Interviewer: The target is the Mce-associated membrane protein from Nocardia huaxiensis: MAHADIGTGSAGFGQNDEQRAESIASDYAVGAATVDYRDFDSWQQRLKANTTPQLAAEFDGSAAQLREIIVPLRWVSTASLLAAKVISSSNGVYQVDVFIDSTATTTQSPSPVRTTITYKLTVDRNQGWKISDVSGNQF

The starting antibody Fv, numbered sequentially along each chain, is: VH: EVQLVESGGGLVQPGGSLRLSCAASGFIGIFIAIHWVRQAPGKGLEWVAYIDLKDGDTYYADSVKGRFTISADTSKNTAYLQMNSLRAEDTAVYYCARSFDLKDLRLYFMDYWGQGTLVTVSS VL: DIQMTQSPSSLSASVGDRVTITCRASQSIDDNLAWYQQKPGKAPKLLIYSTSILYSGVPSRFSGSRSGTDFTLTISSLQPEDFATYYCQQYDSPPFTFGQGTKVEIK

Predicted starting complex, target first:
């Protein structure tokens, strides 16, 4: 029950800052892994949510191509968080691995397929706690 | 717009080396694999290798394994094909192409292609 | 490796003809097959993915189907711009192999 006695958070990488980075990354990953081809625009907004302007513009620049794949495949997925962990940090920039339990259907997999999706997210405290990079096995 | 531009082709002697580049623009690398596909003069398409642009996962065709190395520079959105121990049968136009890398859904069809760069291996 | 056996290697046809090209996989690839069109001196262009889904901008005269490991590309009424070489490609597992190609020529 005892909370970690973390010093002043902004001067270093305290446990509270790591928990915040994990929460931010987790919320993003769940949103990104929640797909419904019938409402592509909502998914595009979730991909951009809490991202740096540069990353948001990159998603917008690819939106037409992603729509051309997701809509004909009739992709529907749901997502729930399995775990999130800060793997490294430096100067207020956090590398976070997020594991998502996803269940999806497409025209190729009409019966639901359950899988684990791993997101590798960069959360940048210096840019207002925004996600600045997304990589790993995701969409 | 998505664009892929190959460079680095040329004439090289058997046993020599050459490095091809594929500069990609207009998309996000986190969903993308870059493939190399070659076409010998008058012949069909032969898949060579791919790389996941962000996490670096790779695969090679047996005909090039151990001789070719695919790599990426994510800061430049560029993939490279280092070709060593070149043989006459490696003579081809080399295309780079992109696919989505959605490993759970096997979407490794190539929706954008470069215009190709010619590699000639001749003594 | 999964071998893709494409037939015929070439065919001659007239504008308006129905053209059928087949591709056989050496093992099950589910629906993980794409068709490409290539004109001389140009890069291939994607026509169909997932066996039967037309890529954006591809005319509806192109269609794809499957029976087991046998895949078919059909052009319902051949147009002058359809004279090209066609390739199938499996993307079920690497290496992502192509068929040998079918050249469609003017009769």
């Amino acid at each position: 029950m005892a909370h970690a006695d973390i010093g002043t958070g902004s001067a270093g990488f305290g446990q509270n800052d790591e928990q915040r980075a994990e929460s931010i990354a987790s919320d993003y990953a769940v949103g990104a892994a929640t797909v419904d081809y019938r409402d592509f625009d909502s998914w595009q907004q979730r991909l951009k949510a809490n991202t740096t302007p540069q990353l948001a513009a990159e998603f917008d620049g690819s939106a037409a191509q992603l729509r051309e794949i997701i809509v004909p495949l009739r992709w529907v997925s749901t997502a729930s968080l399995l775990a999130a962990k800060v793997i490294s940090s430096s100067n207020g920039v956090y590398q976070v691995d997020v594991f998502i339990d996803s269940t999806a259907t497409t025209t190729q997999s009409p019966s639901p397929v359950r899988t684990t999706i791993t997101y590798k997210l960069t959360v940048d405290r210096n840019q207002g706690w925004k996600i600045s990079d997304v990589s790993g096995n995701q969409f | 717009e998505v664009q892929l531009v190959e460079s680095g082709g040329g004439l090289v002697q058997p046993g020599g080396s050459l490095r091809l580049s594929c500069a990609a623009s207009g998309f996000i690398g986190i969903f993308i694999a870059i493939h190399w596909v070659r076409q010998a003069p008058g012949k069909g398409l032969e898949w060579v290798a791919y790389i996941d642009l962000k996490d670096g996962d790779t695969y090679y065709a047996d005909s090039v394994k151990g001789r070719f190395t695919i790599s990426a520079d994510t800061s430049k959105n560029t993939a490279y094909l280092q070709m060593n121990s070149l043989r006459a049968e490696d003579t081809a136009v080399y295309y780079c192409a992109r696919s989505f890398d959605l490993k759970d859904l096997r979407l490794y069809f190539m929706d954008y292609w470069g215009q190709g760069t010619l590699v000639t291996v001749s003594s | 490796d999964i071998q893709m056996t494409q037939s015929p290697s070439s065919l001659s046809a007239s504008v308006g003809d129905r053209v059928t090209i087949t591709c056989r996989a050496s093992q099950s690839i589910d629906d993980n097959l794409a068709w490409y069109q290539q004109k001389p001196g140009k890069a291939p262009k994607l026509l169909i993915y997932s066996t039967s889904i037309l890529y954006s901008g591809v005319p509806s005269r192109f269609s794809g189907s499957r029976s087991g490991t046998d895949f078919t590309l059909t052009i319902s009424s051949l147009q002058p711009e359809d004279f090209a070489t066609y390739y199938c490609q499996q993307y079920d597992s690497p290496p992502f192999t192509f068929g040998q190609g079918t050249k469609v020529e003017i009769k």

Designer: Every structure and outcome here comes from prediction, not measurement.

Interviewer: Up, down or flat: predicted binding after heavy-chain F31->Y with light-chain D31->Q/S56->E?

Designer: Flat, so the starting design stays. Heavy-chain Y31 gains contact with target F59, and light-chain Q31 hydrogen-bonds to the backbone of target Q108. However, the pose shifts, light-chain position 56 loses its hydrogen bond to target E68, and heavy-chain L107 leaves target L73. Gains and losses may cancel.

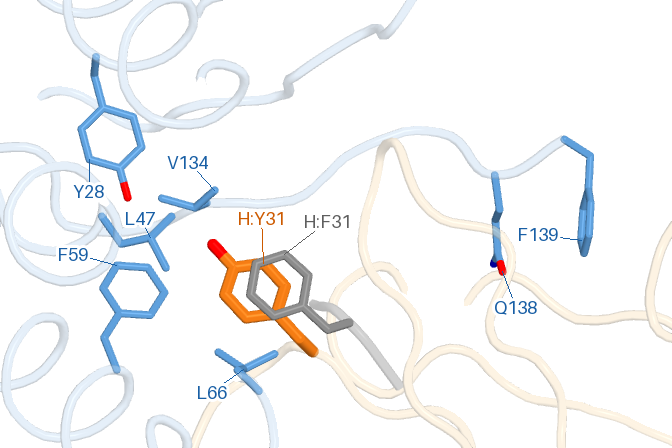
Heavy-chain F31->Y near target F59 and L66, with the old side chain gray, the new one orange and target residues blue. Dashes in these pictures mark polar contacts in a single prediction; the discussion ignores those that don't recur across predictions.

Interviewer: Would heavy-chain K54->S/D101->T be expected to raise or lower binding?

Designer: Raise it, most likely, and both mutations carry forward. Heavy-chain K54 gives up a salt bridge to target D133, and the serine only grazes target F139. Heavy-chain position 101 has no stable contact before or after. The pose shifts, but these contacts don't explain the gain.

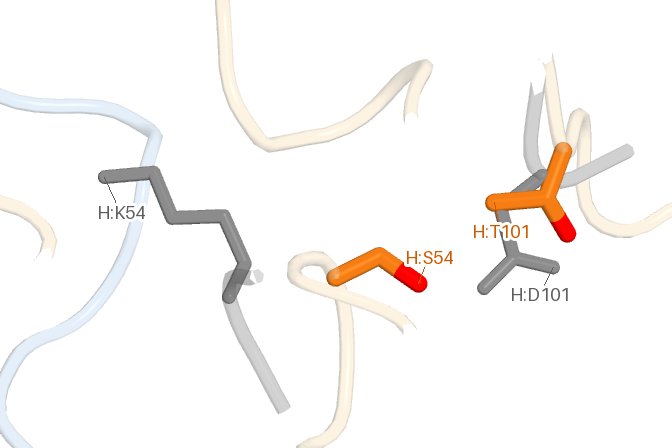
Heavy-chain K54->S/D101->T, with the old binder laid onto the new pose and no target residue close enough to draw.

Interviewer: If the binder carried heavy-chain I28->V/G56->D/F100->Y, would its predicted binding get stronger?

Designer: No, it is predicted to weaken, so these are dropped. The shorter heavy-chain V28 loses isoleucine's packing against target F59, and heavy-chain D56 finds no partner. Heavy-chain Y100 hydrogen-bonds to target Q65, but light-chain S56 loses its bond to target E68. The lost hydrophobic contact may contribute.

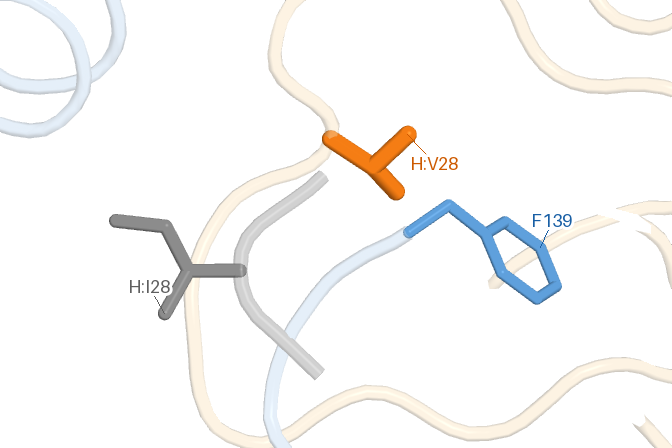
Heavy-chain I28->V near target F139, with the old binder laid onto the new pose.

Interviewer: How is modelled binding affected by heavy-chain I30->F/F31->W with light-chain N32->Y?

Designer: Positively, by a large margin, making this the best design so far. In CDR-H1, heavy-chain I30 and F31 contact target Y119, V134 and W43. After the mutations the pose shifts: heavy-chain F30 lies against target L47, F59 and N137, and heavy-chain W31 against target L47, Y119 and N137. Light-chain Y32 trades a hydrogen bond to target Q108 for packing against Q108 and S109. The larger heavy-chain rings plausibly fill a hydrophobic patch better, though the three mutations share the credit.

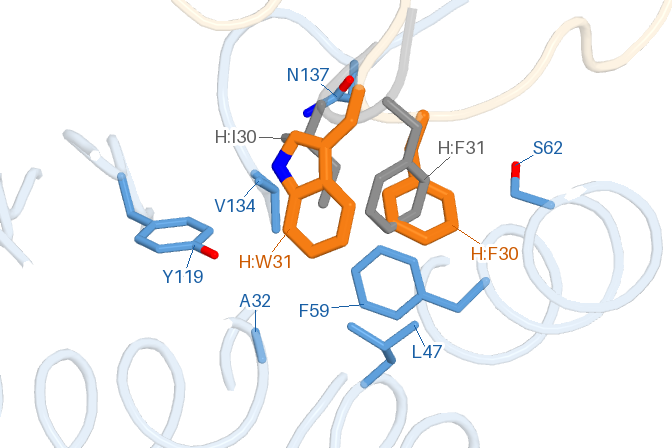
Heavy-chain I30->F/F31->W among target L47, F59, Y119 and N137, with the old binder laid onto the new pose.

Interviewer: Will heavy-chain F30->W/D104->Y with light-chain S50->I let the binder engage the target more strongly?

Designer: No, far less strongly in the prediction, so the candidate is discarded. It replaces heavy-chain F30 in the hydrophobic patch, heavy-chain D104, which hydrogen-bonds to target S102, and light-chain S50 near target Q108. All three side chains grow, so crowding is possible, but no reliable pose emerges to show it.

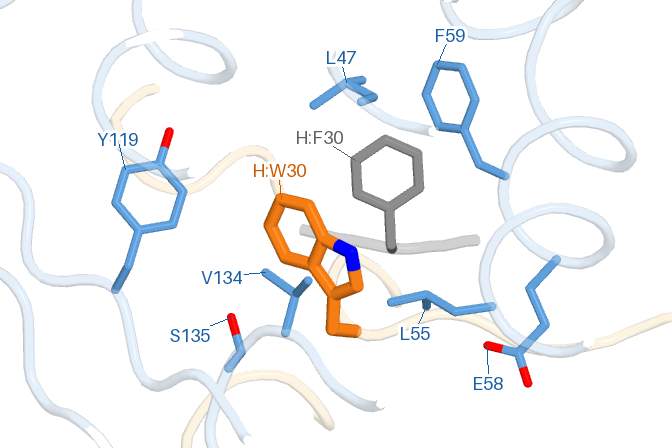
Heavy-chain F30->W near target L47, L55, E58 and F59.

Interviewer: Up, down or flat: expected binding after heavy-chain F27->H/I32->Y?

Designer: Flat, and neither is kept. Heavy-chain position 27 exchanges target E58 and F139 for G61, while heavy-chain position 32 exchanges packing against target F139 for a hydrogen bond to S62. The new CDR-H1 contacts seem worth about as much as the old.

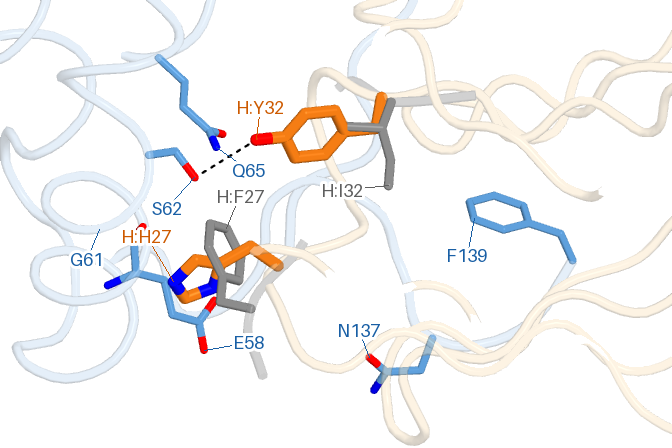
Heavy-chain F27->H/I32->Y near target E58, G61, S62 and F139.

Interviewer: Relative to the best design so far, would light-chain D30->M/S50->Y/I53->L be expected to raise or lower binding?

Designer: Lower it, most likely by a lot, so they are rejected. Light-chain M30 loses aspartate's hydrogen bond to target S109, and light-chain L53 keeps target P72 but loses L73. Light-chain Y50 bonds to the backbone of target T107, yet CDR-H3 loses bonds to target Q65 and S102. Accommodating the tyrosine may disturb the fit, though its effect isn't isolated.

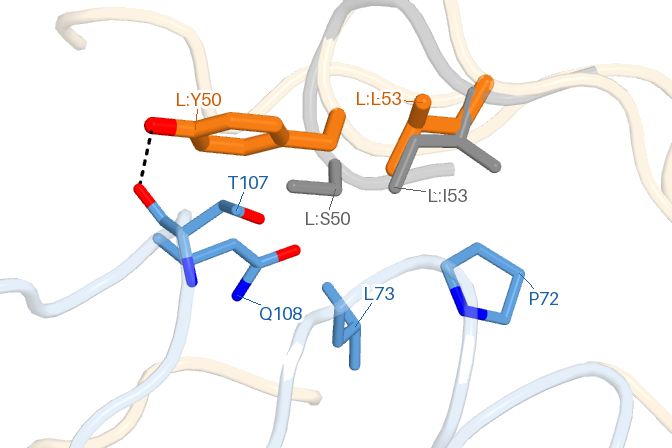
Light-chain S50->Y/I53->L beside target P72, L73, T107 and Q108.

Interviewer: If the binder carried heavy-chain F100->L/D104->T/L105->D, would binding get stronger?

Designer: Yes, it is predicted to, and all three CDR-H3 mutations carry forward. Heavy-chain D105 keeps leucine's contacts with target W75 and T106 while adding hydrogen bonds to T106 and Q108. Heavy-chain position 104 moves from target S102, A104 and T115 to W75 and S77, hydrogen-bonding to W75. Heavy-chain L100 only brushes target L66 and I69, where phenylalanine sits snugly. Short polar side chains may suit this polar area enough to offset that loss.

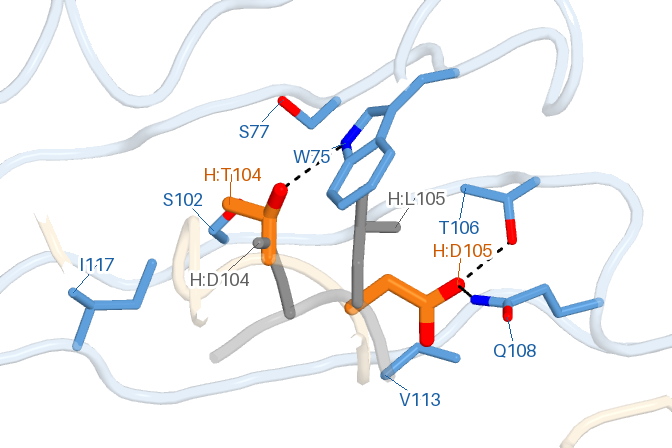
Heavy-chain D104->T/L105->D near target W75, S77, T106 and Q108.

Interviewer: How is predicted binding affected by heavy-chain D105->E with light-chain Y91->H?

Designer: Very negatively, so neither stays. Heavy-chain E105 bonds to target T106 and S109 but loses Q108 and W75. Light-chain H91 also loses tyrosine's hydrogen bond to target Q108. Since glutamate preserves the charge, the likelier problem is reach: one side chain lengthens, the other shortens, and target Q108 loses two partners.

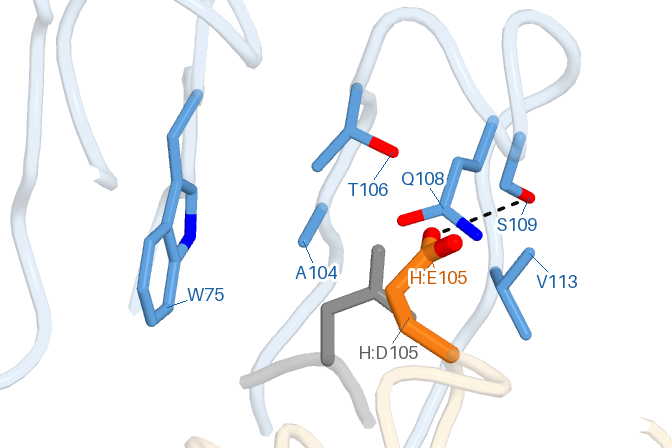
Heavy-chain D105->E near target W75, T106, Q108 and S109.

Interviewer: Will heavy-chain I32->R/L102->S with light-chain S56->Q let the binder engage more strongly?

Designer: No, less strongly as modelled, and the candidate is set aside. Heavy-chain L102 nestles against target L66, I70 and W75. In a shifted pose, serine keeps only W75 of those and bonds to the backbone of target F139. Heavy-chain R32 makes no lasting contact, and light-chain Q56 just reaches target E68. Removing leucine's hydrophobic bulk is a plausible cost.

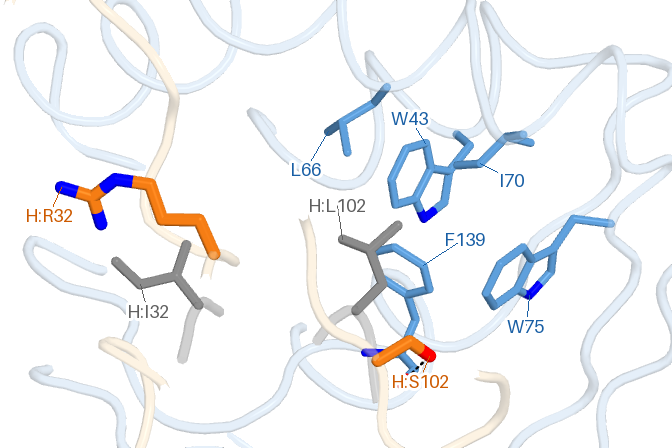
Heavy-chain I32->R/L102->S with target L66, I70, W75 and F139.

Interviewer: Up, down or flat: computed binding after heavy-chain S54->T/L100->M/K103->F?

Designer: Flat, so the best design so far stands. Heavy-chain F103 adds target A32, A33 and W43 to lysine's contacts with I117 and Y119, but cannot keep its hydrogen bond to the T118 backbone. Heavy-chain M100 rests against target L66, heavy-chain T54 remains peripheral, and heavy-chain T104 loses its bond to target W75. Extra packing may balance the lost polar contacts.

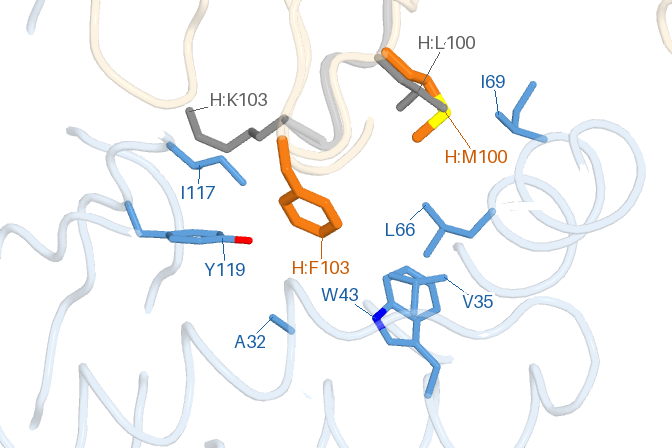
Heavy-chain L100->M/K103->F near target W43, L66, I117 and Y119.

Interviewer: Would heavy-chain S54->F/Y112->L be expected to raise or lower binding?

Designer: Neither; predicted binding hardly changes, and they aren't adopted. Heavy-chain F54 replaces serine's glancing contacts with packing against target I117, Y119 and S135. Heavy-chain L112 loses a faint contact with target Q65, and heavy-chain R98 loses its hydrogen bond there, perhaps offsetting the gain.

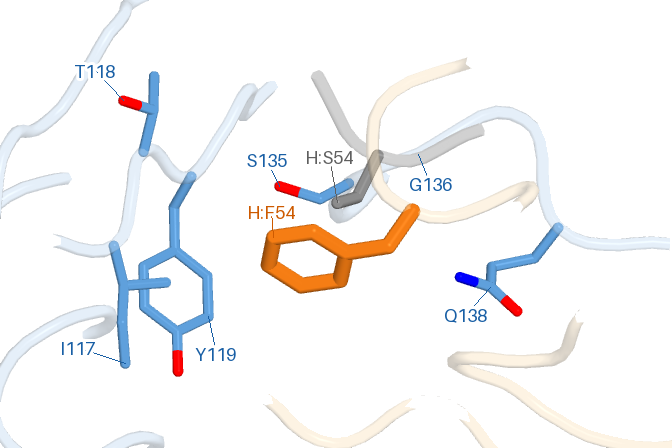
Heavy-chain S54->F near target I117, Y119 and S135.

Interviewer: If the binder carried heavy-chain W31->F/K103->Y, would binding get stronger?

Designer: No, it is predicted to weaken sharply, so both are dropped. Heavy-chain W31 spans target L47, F59, Y119 and V134 and hydrogen-bonds to the V134 backbone, whereas phenylalanine contacts only target W43. Heavy-chain Y103 keeps target I117 but loses Y119 and the T118 bond. An earlier candidate tolerates a ring at heavy-chain position 103, so losing tryptophan seems the likelier cause, though that is an inference.

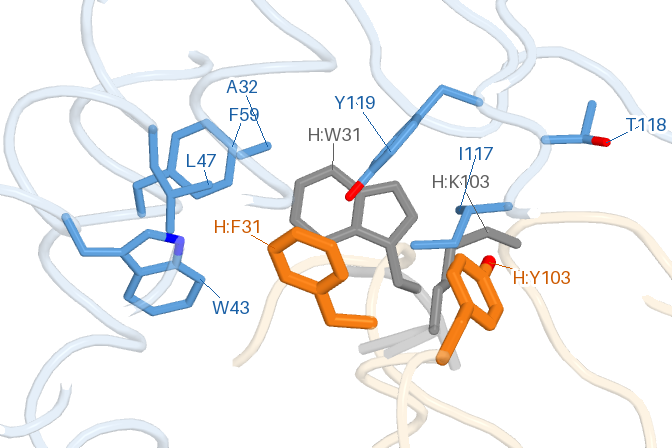
Heavy-chain W31->F/K103->Y among target W43, L47, F59, I117 and Y119.

Interviewer: How is modelled binding affected by heavy-chain F30->Y/I51->L with light-chain Y55->K?

Designer: Negatively, and none is retained. Heavy-chain Y30 keeps target L55, E58 and F59 and gains hydrogen bonds to E58 and Q138, but loses V134. Heavy-chain L51 and light-chain K55 lose marginal contacts with target F139 and Q65, respectively. A hydroxyl may be costly in this largely hydrophobic spot, but the contacts don't settle it.

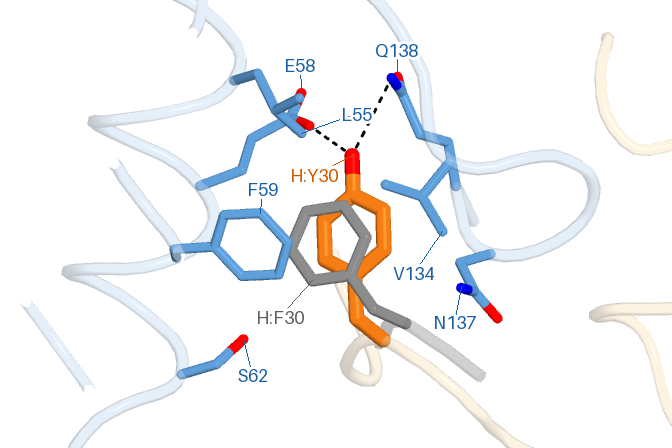
Heavy-chain F30->Y near target L55, E58, F59, V134 and Q138.

Interviewer: Which design comes out best overall?

Designer: The one with heavy-chain I30->F/F31->W/K54->S/F100->L/D101->T/D104->T/L105->D and light-chain N32->Y. Its interface is confidently modelled, and its predicted binding is far better than the starting design's.

Its sequence is: VH: EVQLVESGGGLVQPGGSLRLSCAASGFIGFWIAIHWVRQAPGKGLEWVAYIDLSDGDTYYADSVKGRFTISADTSKNTAYLQMNSLRAEDTAVYYCARSLTLKTDRLYFMDYWGQGTLVTVSS VL: DIQMTQSPSSLSASVGDRVTITCRASQSIDDYLAWYQQKPGKAPKLLIYSTSILYSGVPSRFSGSRSGTDFTLTISSLQPEDFATYYCQQYDSPPFTFGQGTKVEIK

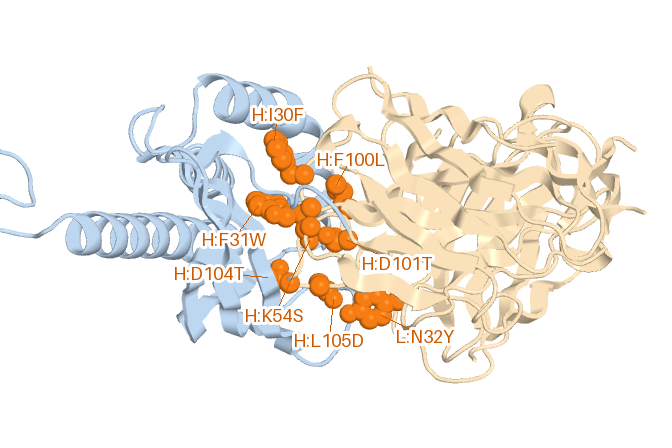
The final complex, with the target pale blue, the binder pale orange and side chains that differ from the start as orange spheres.

Interviewer: What does this target want from a binder?

Designer: The predictions favor heavy-chain F30 and W31 on the hydrophobic patch formed by target L47, L55, F59, Y119 and V134. They also favor nonpolar heavy-chain L102, L107 and F109 along target L66, I69, I70 and W75, with light-chain Y49 and I53 covering target L73.

Around target W75 and the T106 to S109 loop, they favor well-placed polar groups: short heavy-chain T104 and D105, plus light-chain D30 and Y91, with the light-chain Y32 ring alongside. Heavy-chain positions 54, 100 and 103 appear more tolerant.

Because the mutations come in groups, each preference is an inference. With that caution, the predictions argue against shrinking heavy-chain W31 or L102, lengthening heavy-chain D105, enlarging heavy-chain F30 or light-chain S50, and stripping target Q108 of its hydrogen-bond partners.